Tuning a nanobody against a Methanomicrobiales alkyl hydroperoxide reductase

The target is the alkyl hydroperoxide reductase/thiol specific antioxidant/Mal allergen protein from Methanomicrobiales.

Target sequence: MEQQQLIRTGDPARNFELKDQNDSTFDLFEQSGKKVLLSFHPLAWTPYCSAQMKSLEENRDILASLGTMAVGLSVDTVPCKKAWAENLGITHTPLLCDFWPHGHVAMTYGIFRDANGFSERANIIIDENRKVTFVKIYPLHSVPDIQEIITFLQHPTNLRAS

Starting nanobody, numbered sequentially along the chain: EVQLVESGGGVVQPGGSLRLSCAASGFTISKYYAYWYRQAAGIERELIASIDITGYKGYVKSVKGRFTISRDNSENTMYLQMNSLRAEDTGLYYCATFRPGRYREDDDIHWGQGTLVTVSS

Predicted starting complex, target first:
């Protein structure tokens, strides 16, 4: 599959269906009535990615109070993500498996790294009407600060500028 | 240059069916992400369905199983087949396209003018 242009704020979301770590199906467009935080990371079982995913789980109640469901995404398989979630104590946050076709969702969002075979580290927020409201790519050797996301959700500047 | 024209709207009873068309000119619709939106009075436009350049389709929960998006490349036209219509489906229906591709910076959404669908007894 050809990699698409990086998705931009204001664009419609690009639908996908993936399995989570428990082999349950997640369909983005079926999450009507909620904002969705798509939190992409390179690989399971690495320190930066582990910290990133734990931050989603630890903050899930405040995200939910802001109408937001967070999911993690990487190219890892379902059995890999299941063991990893158990290791991290993640029980509520879906860890979506973009394994096959390999990195297809990351390619659809324009954040797949061909040379490495995994995605950029990125946070993308999709609003209740499947519109992209936030896009940020982070250095691979960093942990995104979840407070940045929480602050954005409390005061979404782009929505108020219209 | 680029133009999208919706048609096929009308008045229908609950449980009825309509087929909307979105005719494209000035570009090849199959090379674009294509979307259907609807807008009820006093509400922001709502994305309801998508079809990507590979033909992969997406639907929001409120229409999944009742609506079918499709594309006819020989007619350069996208369609929305709407079955089991409900009063809540009343509104203006718009098509839109978004151009992907890494050599182009043309990622604006192009809109049609809308076609009115009224579901009432």
């Amino acid at each position: 599959m050809e990699q698409q242009q990086l998705i931009r704020t204001g664009d419609p979301a690009r639908n996908f269906e993936l399995k989570d770590q428990n082999d349950s199906t997640f369909d983005l467009f079926e999450q009507s009535g909620k904002k969705v935080l798509l939190s992409f990371h390179p690989l399971a079982w690495t320190p930066y990615c582990s910290a990133q995913m734990k931050s989603l789980e630890e903050n899930r109640d405040i995200l939910a109070s802001l109408g937001t469901m967070a999911v993690g995404l990487s190219v890892d398989t379902v059995p890999c993500k299941k063991a990893w979630a158990e290791n991290l104590g993640i029980t509520h946050t879906p860890l979506l498996c973009d394994f096959w076709p390999h990195g297809h969702v990351a390619m659809t969002y324009g954040i797949f790294r061909d040379a490495n075979g995994f995605s950029e580290r990125a946070n993308i927020i999709i609003d209740e009407n499947r519109k992209v409201t936030f896009v940020k790519i982070y250095p691979l050797h960093s942990v995104p600060d979840i407070q940045e996301i929480i602050t954005f959700l409390q005061h979404p500047t782009n929505l108020r500028a219209s | 240059e680029v133009q999208l024209v919706e048609s096929g709207g009308g008045v229908v009873q609950p449980g009825g069916s309509l087929r909307l068309s979105c005719a494209a000119s000035g570009f090849t619709i199959s090379k674009y992400y294509a979307y259907w939106y609807r807008q009820a009075a006093g509400i922001e436009r709502e994305l309801i369905a998508s079809i990507d350049i590979t033909g992969y389709k997406g639907y929001v929960k409120s229409v999944k199983g009742r609506f079918t998006i499709s594309r006819d490349n020989s007619e350069n036209t996208m369609y929305l087949q709407m079955n089991s219509l409900r009063a809540e489906d009343t509104g203006l229906y718009y098509c839109a396209t978004f151009r992907p591709g890494r050599y182009r910076e043309d990622d604006d959404i192009h809109w049609g003018q809308g076609t009115l669908v009224t579901v009432s007894s």

Every structure and binding outcome here is computed, and none has been measured.

Problem: Round 1 makes Y33D in CDR1, where the binder's Tyr33 rests against target Gln4 and Arg14. Would this variant be expected to lose grip on the target?

Solution: No, its predicted grip tightens, and it becomes the running best. Asp33 has no steady partner, but binder Pro100 now meets target Gln5, and binder Arg104 reaches target Arg8 and the Thr9 backbone. A small acid may suit the surroundings of positively charged Arg14 better than a bulky ring.

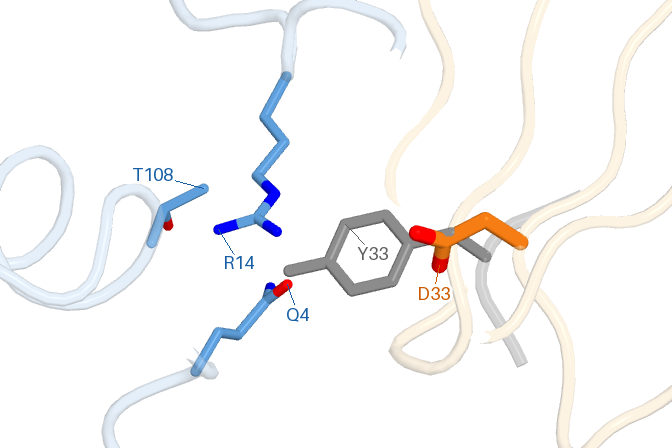
Y33D with target Gln4 and Arg14, showing the old side chain in gray, the new one in orange and target residues in blue. Each close-up shows one of several predicted models, with close polar atoms joined by dashes; the text follows the consensus of the predictions, so the two can differ.

Problem: Round 2 tries Y35M/G58F. Binder Tyr35 lies against target Pro12, while Gly58 in CDR2 grazes target Asn15 and Phe29. Which is predicted to bind more tightly, this variant or the running best?

Solution: The running best, by a wide margin. The variant cannot be placed on the target with confidence. Losing a ring against proline could be responsible, as could crowding where glycine sat.

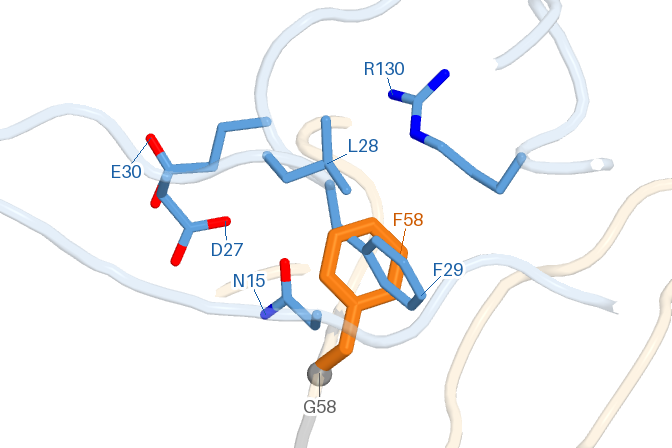
G58F overlaid on the earlier design's pose, near target Asn15, Phe29 and Glu30.

Problem: Round 3 combines S50I/Y59M/F98Y/R104Q. In CDR2, Ser50 brushes target Phe29, and Tyr59 brushes target Asn15, Phe29 and Glu30. In CDR3, Phe98 sits against target Asp11 and Pro12, and Arg104 contacts target Arg8 and Thr9. Is the variant predicted to bind worse than the running best?

Solution: Yes, far worse. No reliable binding arrangement emerges, so there are no new contacts to inspect, and this round alone cannot divide the blame.

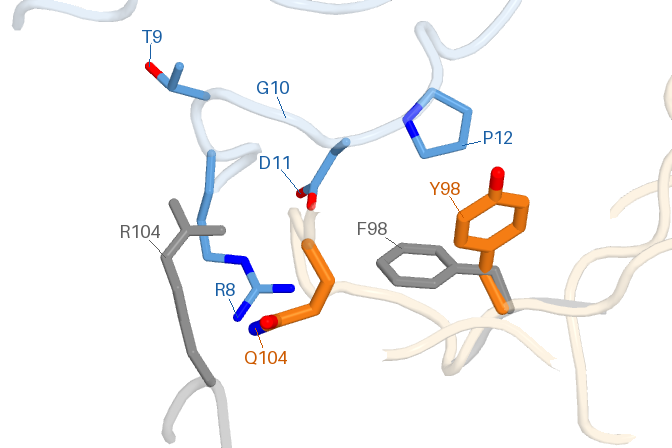
R104Q and F98Y overlaid on the earlier design's pose, with target Arg8 through Pro12.

Problem: Round 4 puts P100L/R104F into CDR3. Binder Pro100 leans on target Gln5, while binder Arg104 lies along target Arg8 and hydrogen-bonds to the Thr9 backbone. Is predicted binding increased, decreased or unchanged?

Solution: Sharply decreased, with no convincing complex. Phenylalanine cannot donate arginine's side-chain hydrogen bond, and two hydrophobic replacements probably suit this polar loop poorly.

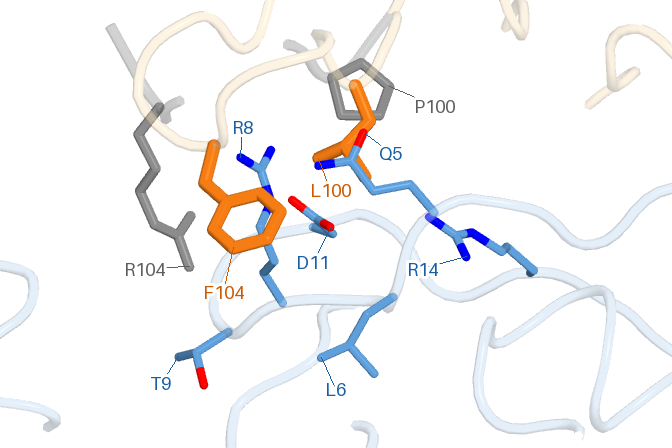
P100L and R104F overlaid on the earlier design's pose, with target Gln5, Arg8 and Thr9.

Problem: Round 5 makes P100E alone, replacing the same proline beside target Gln5. Does it disrupt the modelled association?

Solution: Yes, severely, and the binder's placement becomes uncertain. Glutamate may be repelled by nearby target Asp11. The substitution also removes proline's restraint on the backbone, and this round cannot separate the two effects.

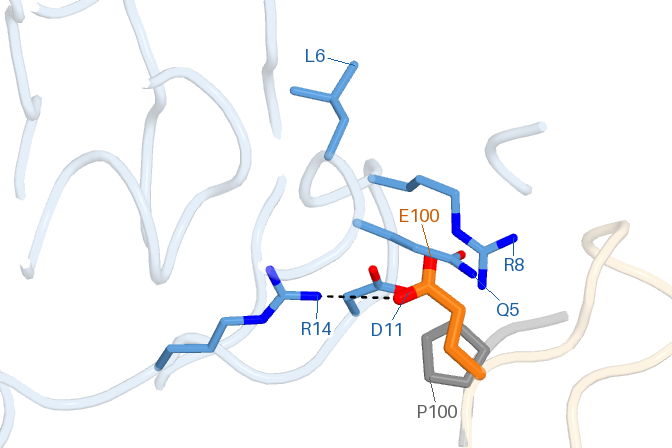
P100E with target Gln5, Arg8 and Asp11.

Problem: Round 6 isolates S50I, at the CDR2 serine that lightly touches target Phe29. Which word fits the variant's predicted binding, stronger or weaker?

Solution: Much weaker, with no dependable docked structure. Although a hydrophobic group beside phenylalanine sounds attractive, there may be no room for branched isoleucine. This substitution could by itself account for round 3.

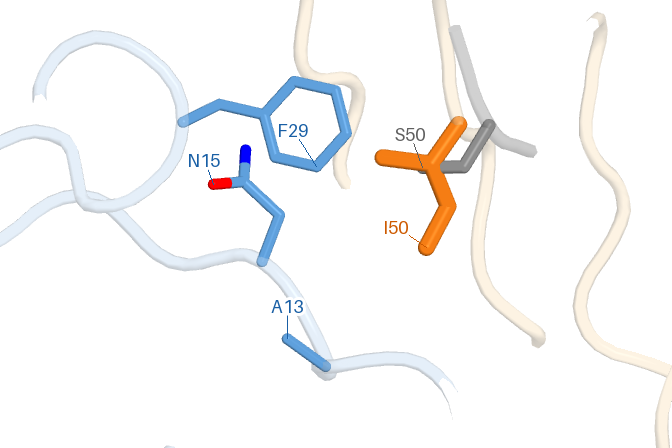
S50I with target Ala13, Asn15 and Phe29.

Problem: Round 7 tries D52Q/K57T/P100K/I109F. In CDR2, Asp52 skims target Gln4 and Lys57 skims target Asn15. In CDR3, Pro100 meets target Gln5, while Ile109 has no lasting contact. Would the modelled variant lose grip?

Solution: No, its predicted grip tightens, and all four substitutions join the running best. Binder Lys100 forms a salt bridge with target Asp11, hydrogen-bonds to the Leu6 backbone, and lies against Gln5 and Arg8 despite the latter's like charge. Binder Gln52 meets target Arg14, and binder Phe109 covers target Pro12. Elsewhere, binder Asp33 gains a salt bridge to target Arg14, while binder Gly101 loses a backbone hydrogen bond to target Gln5.

No single substitution earns the credit. Still, proline is evidently dispensable at position 100 in this setting, which points toward charge as the trouble in round 5.

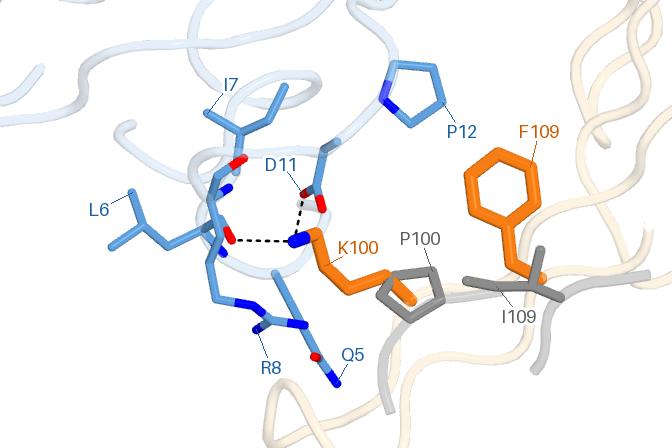
P100K and I109F with target Gln5, Leu6, Arg8, Asp11 and Pro12.

Problem: Round 8 makes K100Q/R104P in CDR3. Lys100 pairs with target Asp11, and binder Arg104 hydrogen-bonds to target Thr9. Which should bind more tightly in the prediction, the variant or the running best?

Solution: The running best. Binder Gln100 keeps most of lysine's contacts but offers target Asp11 only a neutral hydrogen bond. Binder Pro104 touches target Arg8 without bonding to Thr9, and the bridge from binder Asp33 to target Arg14 disappears. These polar losses plausibly add up.

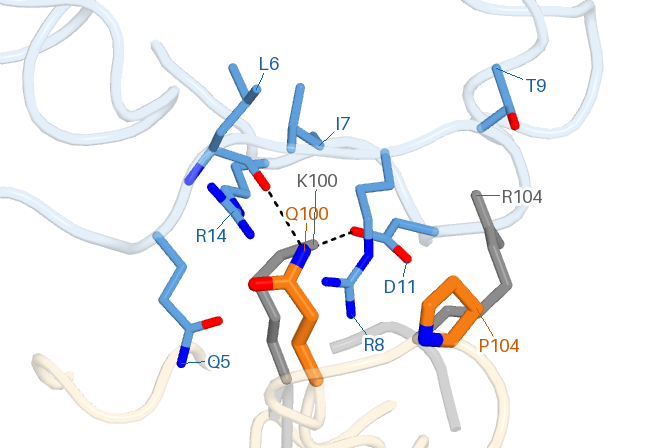
K100Q and R104P with target Arg8, Thr9 and Asp11.

Problem: Round 9 combines Y56T/Y59L/G101L/R104Y. In CDR2, Tyr56 rests on target Asn15 and Phe16, and Tyr59 grazes target Phe29 and Glu30. In CDR3, the Gly101 backbone bonds to target Arg8, and Arg104 bonds to target Thr9. Is the variant a worse predicted binder than the running best?

Solution: Yes, much worse, and its position on the target is unresolved. Replacing a flexible glycine and a hydrogen-bonding arginine may upset CDR3, though the CDR2 changes could also contribute.

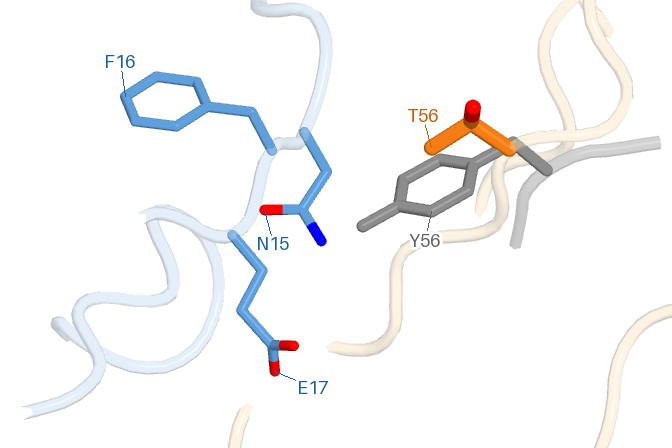
Y56T with target Asn15, Phe16 and Glu17.

Problem: Round 10 tries D33Q/Y59V/G101Y/R104T. Binder Asp33 bridges to target Arg14, and binder Tyr59 skims target Phe29 and Glu30. Binder Gly101 and Arg104 bond to target Arg8 and Thr9, respectively. Does computed binding increase, decrease or stay unchanged?

Solution: It decreases greatly, leaving no trustworthy complex. Removing the CDR1 charge while altering two CDR3 contacts may cost too much, but the individual effects are unknown.

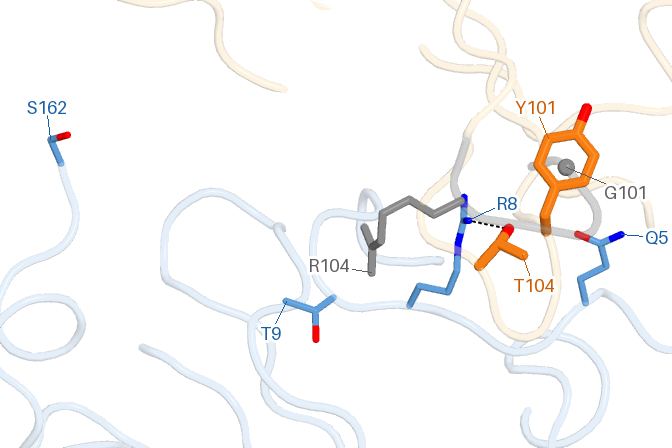
R104T and G101Y with target Gln5, Arg8 and Thr9.

Problem: Round 11 makes I53T/Y56I in CDR2. Ile53 has no steady target contact, while Tyr56 lies against target Asn15 and Phe16. Does the pair disrupt the predicted association?

Solution: No, it promotes association in the model, and both substitutions are carried forward. Binder Thr53 only brushes target Arg14, and binder Ile56 only brushes target Asn15, but the backbone of binder Thr57 gains a hydrogen bond to that asparagine. The smaller side chains may let the loop settle more favorably.

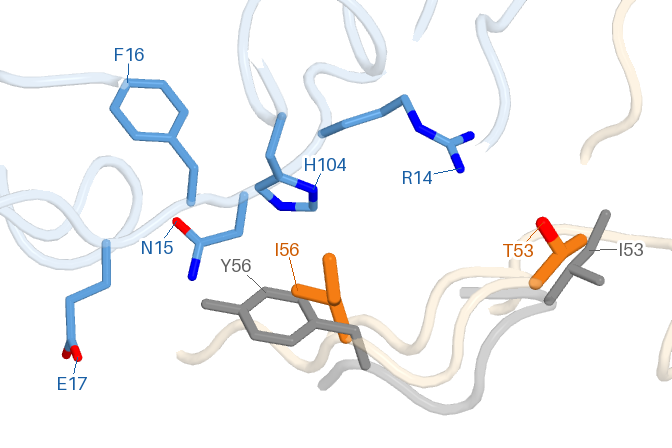
Y56I and I53T with target Arg14, Asn15 and Phe16.

Problem: Round 12 tests D33T/T57R. Binder Asp33 pairs with target Arg14, and binder Thr57 makes that backbone bond to target Asn15. Is predicted binding stronger or weaker?

Solution: Far weaker, with no credible placement. Threonine cannot replace the salt bridge, which seems a likely cause, since earlier designs dock with a positive lysine at position 57. Neither substitution is tested alone, however.

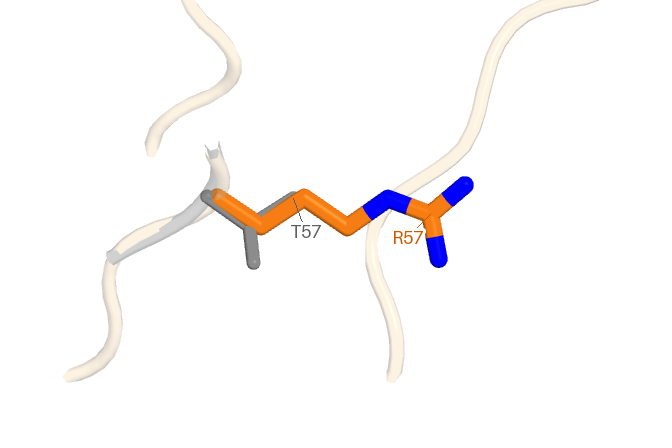
T57R overlaid on the earlier design's pose.

Problem: Round 13 makes I29L at a CDR1 residue with no persistent target contact. Would the binder be expected to lose grip?

Solution: No, its predicted grip stays about the same, and the running best keeps Ile29. Leu29 finds no steady partner either, consistent with a conservative swap outside the interface.

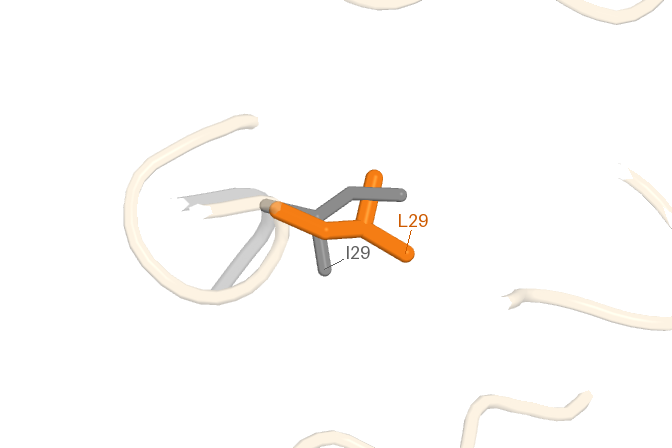
I29L in the binder, with no target residue near enough to draw.

Problem: Round 14 combines Y35F/G58A/K100R/Y103F. Binder Tyr35 rests on target Pro12, and binder Gly58 grazes target Asn15 and Phe29. In CDR3, Lys100 bridges to target Asp11 and Tyr103 skims target Arg8. Which has the tighter predicted binding, the variant or the running best?

Solution: The running best, by far. Binder Phe35, Arg100 and Phe103 preserve their predecessors' contacts, while Ala58 presses on target Asn15 and Phe29. Binder Gln52 gains a hydrogen bond to target Arg14, but it and binder Thr57 lose theirs to target Asn15, and binder Ser50 leaves target Phe29. The added methyl at position 58 may wedge CDR2 away, which would fit round 2, though neither round isolates that position.

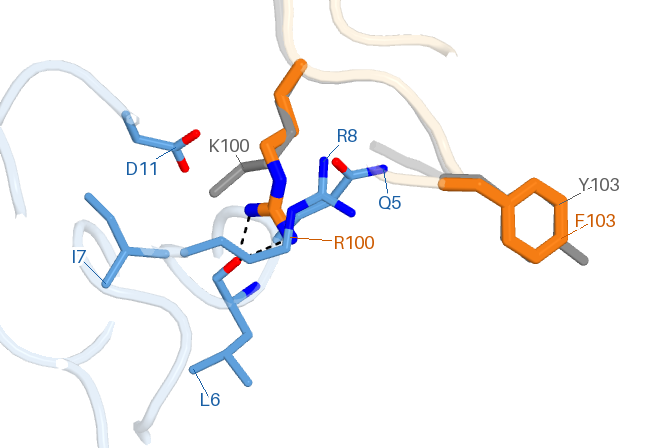
K100R and Y103F with target Gln5, Arg8 and Asp11.

Problem: Round 15 tries T54E in CDR2, where Thr54 has no stable target contact. Is modelled binding increased, decreased or unchanged?

Solution: Essentially unchanged, so Thr54 stays. Glu54 does form a salt bridge with target Arg14. That arginine already pairs with binder Asp33 in the running best, so a second acid may scarcely repay the cost of shedding water.

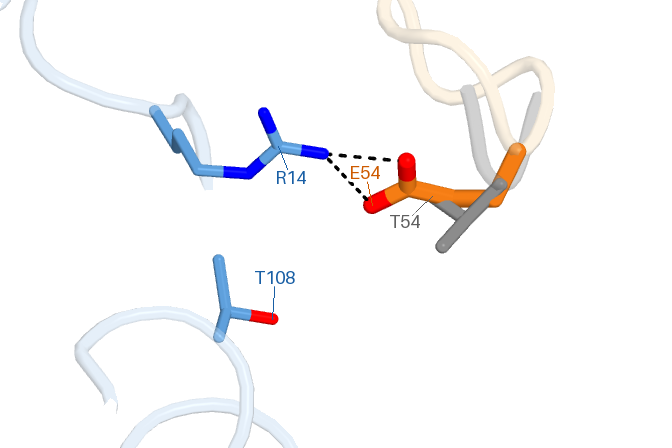
T54E with target Arg14 and Thr108.

Problem: Round 16 makes T57E, at the CDR2 residue whose backbone bonds to target Asn15. Does it disrupt the computed association?

Solution: No, predicted association is about the same, and Thr57 is retained. Glu57 makes the same bond, which probably survives because it uses the main chain.

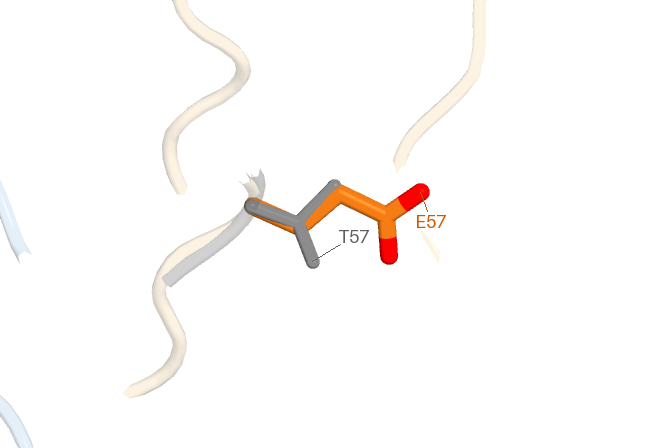
T57E in the binder, with no target residue in drawing range.

Problem: Round 17 tests D107F in CDR3. Asp107 forms a salt bridge with target Arg8 while sitting near the like charge of target Asp11. Is stronger or weaker the word for predicted binding?

Solution: Weaker, by a lot. Phe107 makes no steady contact, and binder Lys100 and Arg104 both stop packing against target Arg8. The aspartate probably helps these three positive side chains sit together, outweighing any repulsion from target Asp11.

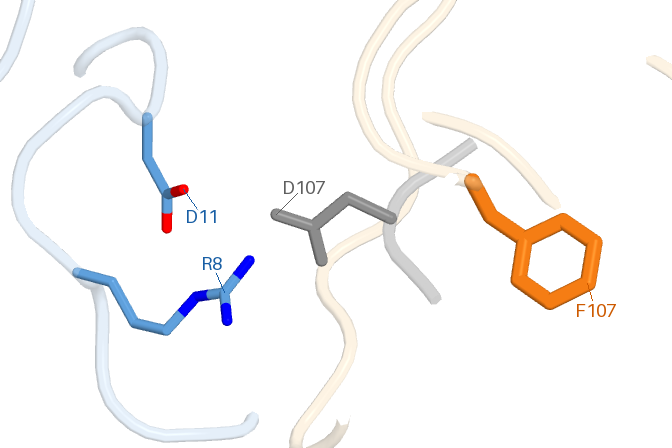
D107F with target Arg8 and Asp11.

The overall best is the round 11 design, Y33D/D52Q/I53T/Y56I/K57T/P100K/I109F relative to the start. It is predicted to bind far better than the starting nanobody, with a confidently modelled interface.

Final sequence: EVQLVESGGGVVQPGGSLRLSCAASGFTISKYDAYWYRQAAGIERELIASIQTTGITGYVKSVKGRFTISRDNSENTMYLQMNSLRAEDTGLYYCATFRKGRYREDDDFHWGQGTLVTVSS

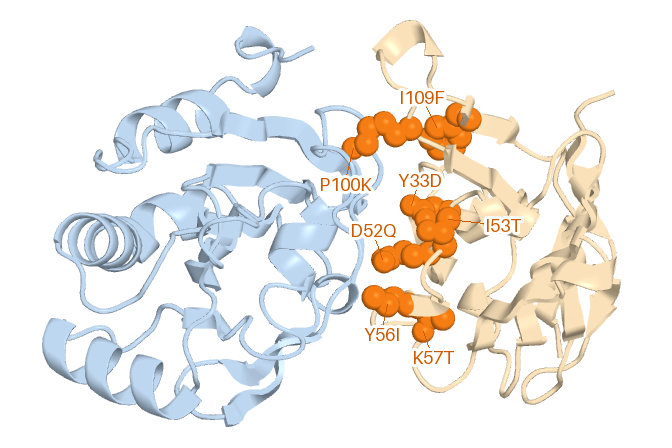
The final complex, with the target in pale blue, the binder in pale orange and side chains changed from the start as orange spheres.

The predictions favor a binder that complements the charges near the target's N-terminus. That means an acid at binder position 107 for target Arg8, an acid at 33 for target Arg14, and lysine at 100 for target Asp11. Binder Gly101 and Arg104 add hydrogen bonds to target Arg8 and Thr9, while the binder's aromatic Tyr35, Phe98 and Phe109 gather around target Pro12.

In CDR2, they favor small residues at 50 and 58 near target Phe29, with binder Gln52 and the backbone at 57 bonding to target Asn15. The framework supplies contacts that no round tests: Arg45 and Leu47 bond through their backbones to target Asn129, and binder Lys64 pairs with target Glu17, Asp27 and Glu30.

The clearest things to avoid in the binder are glutamate at 100, isoleucine at 50 and phenylalanine at 107, each enough alone to weaken predicted binding greatly. Replacing Asp33, Tyr35, Gly58, Tyr59, Gly101 or Arg104 also looks risky, though that evidence comes only from combined substitutions.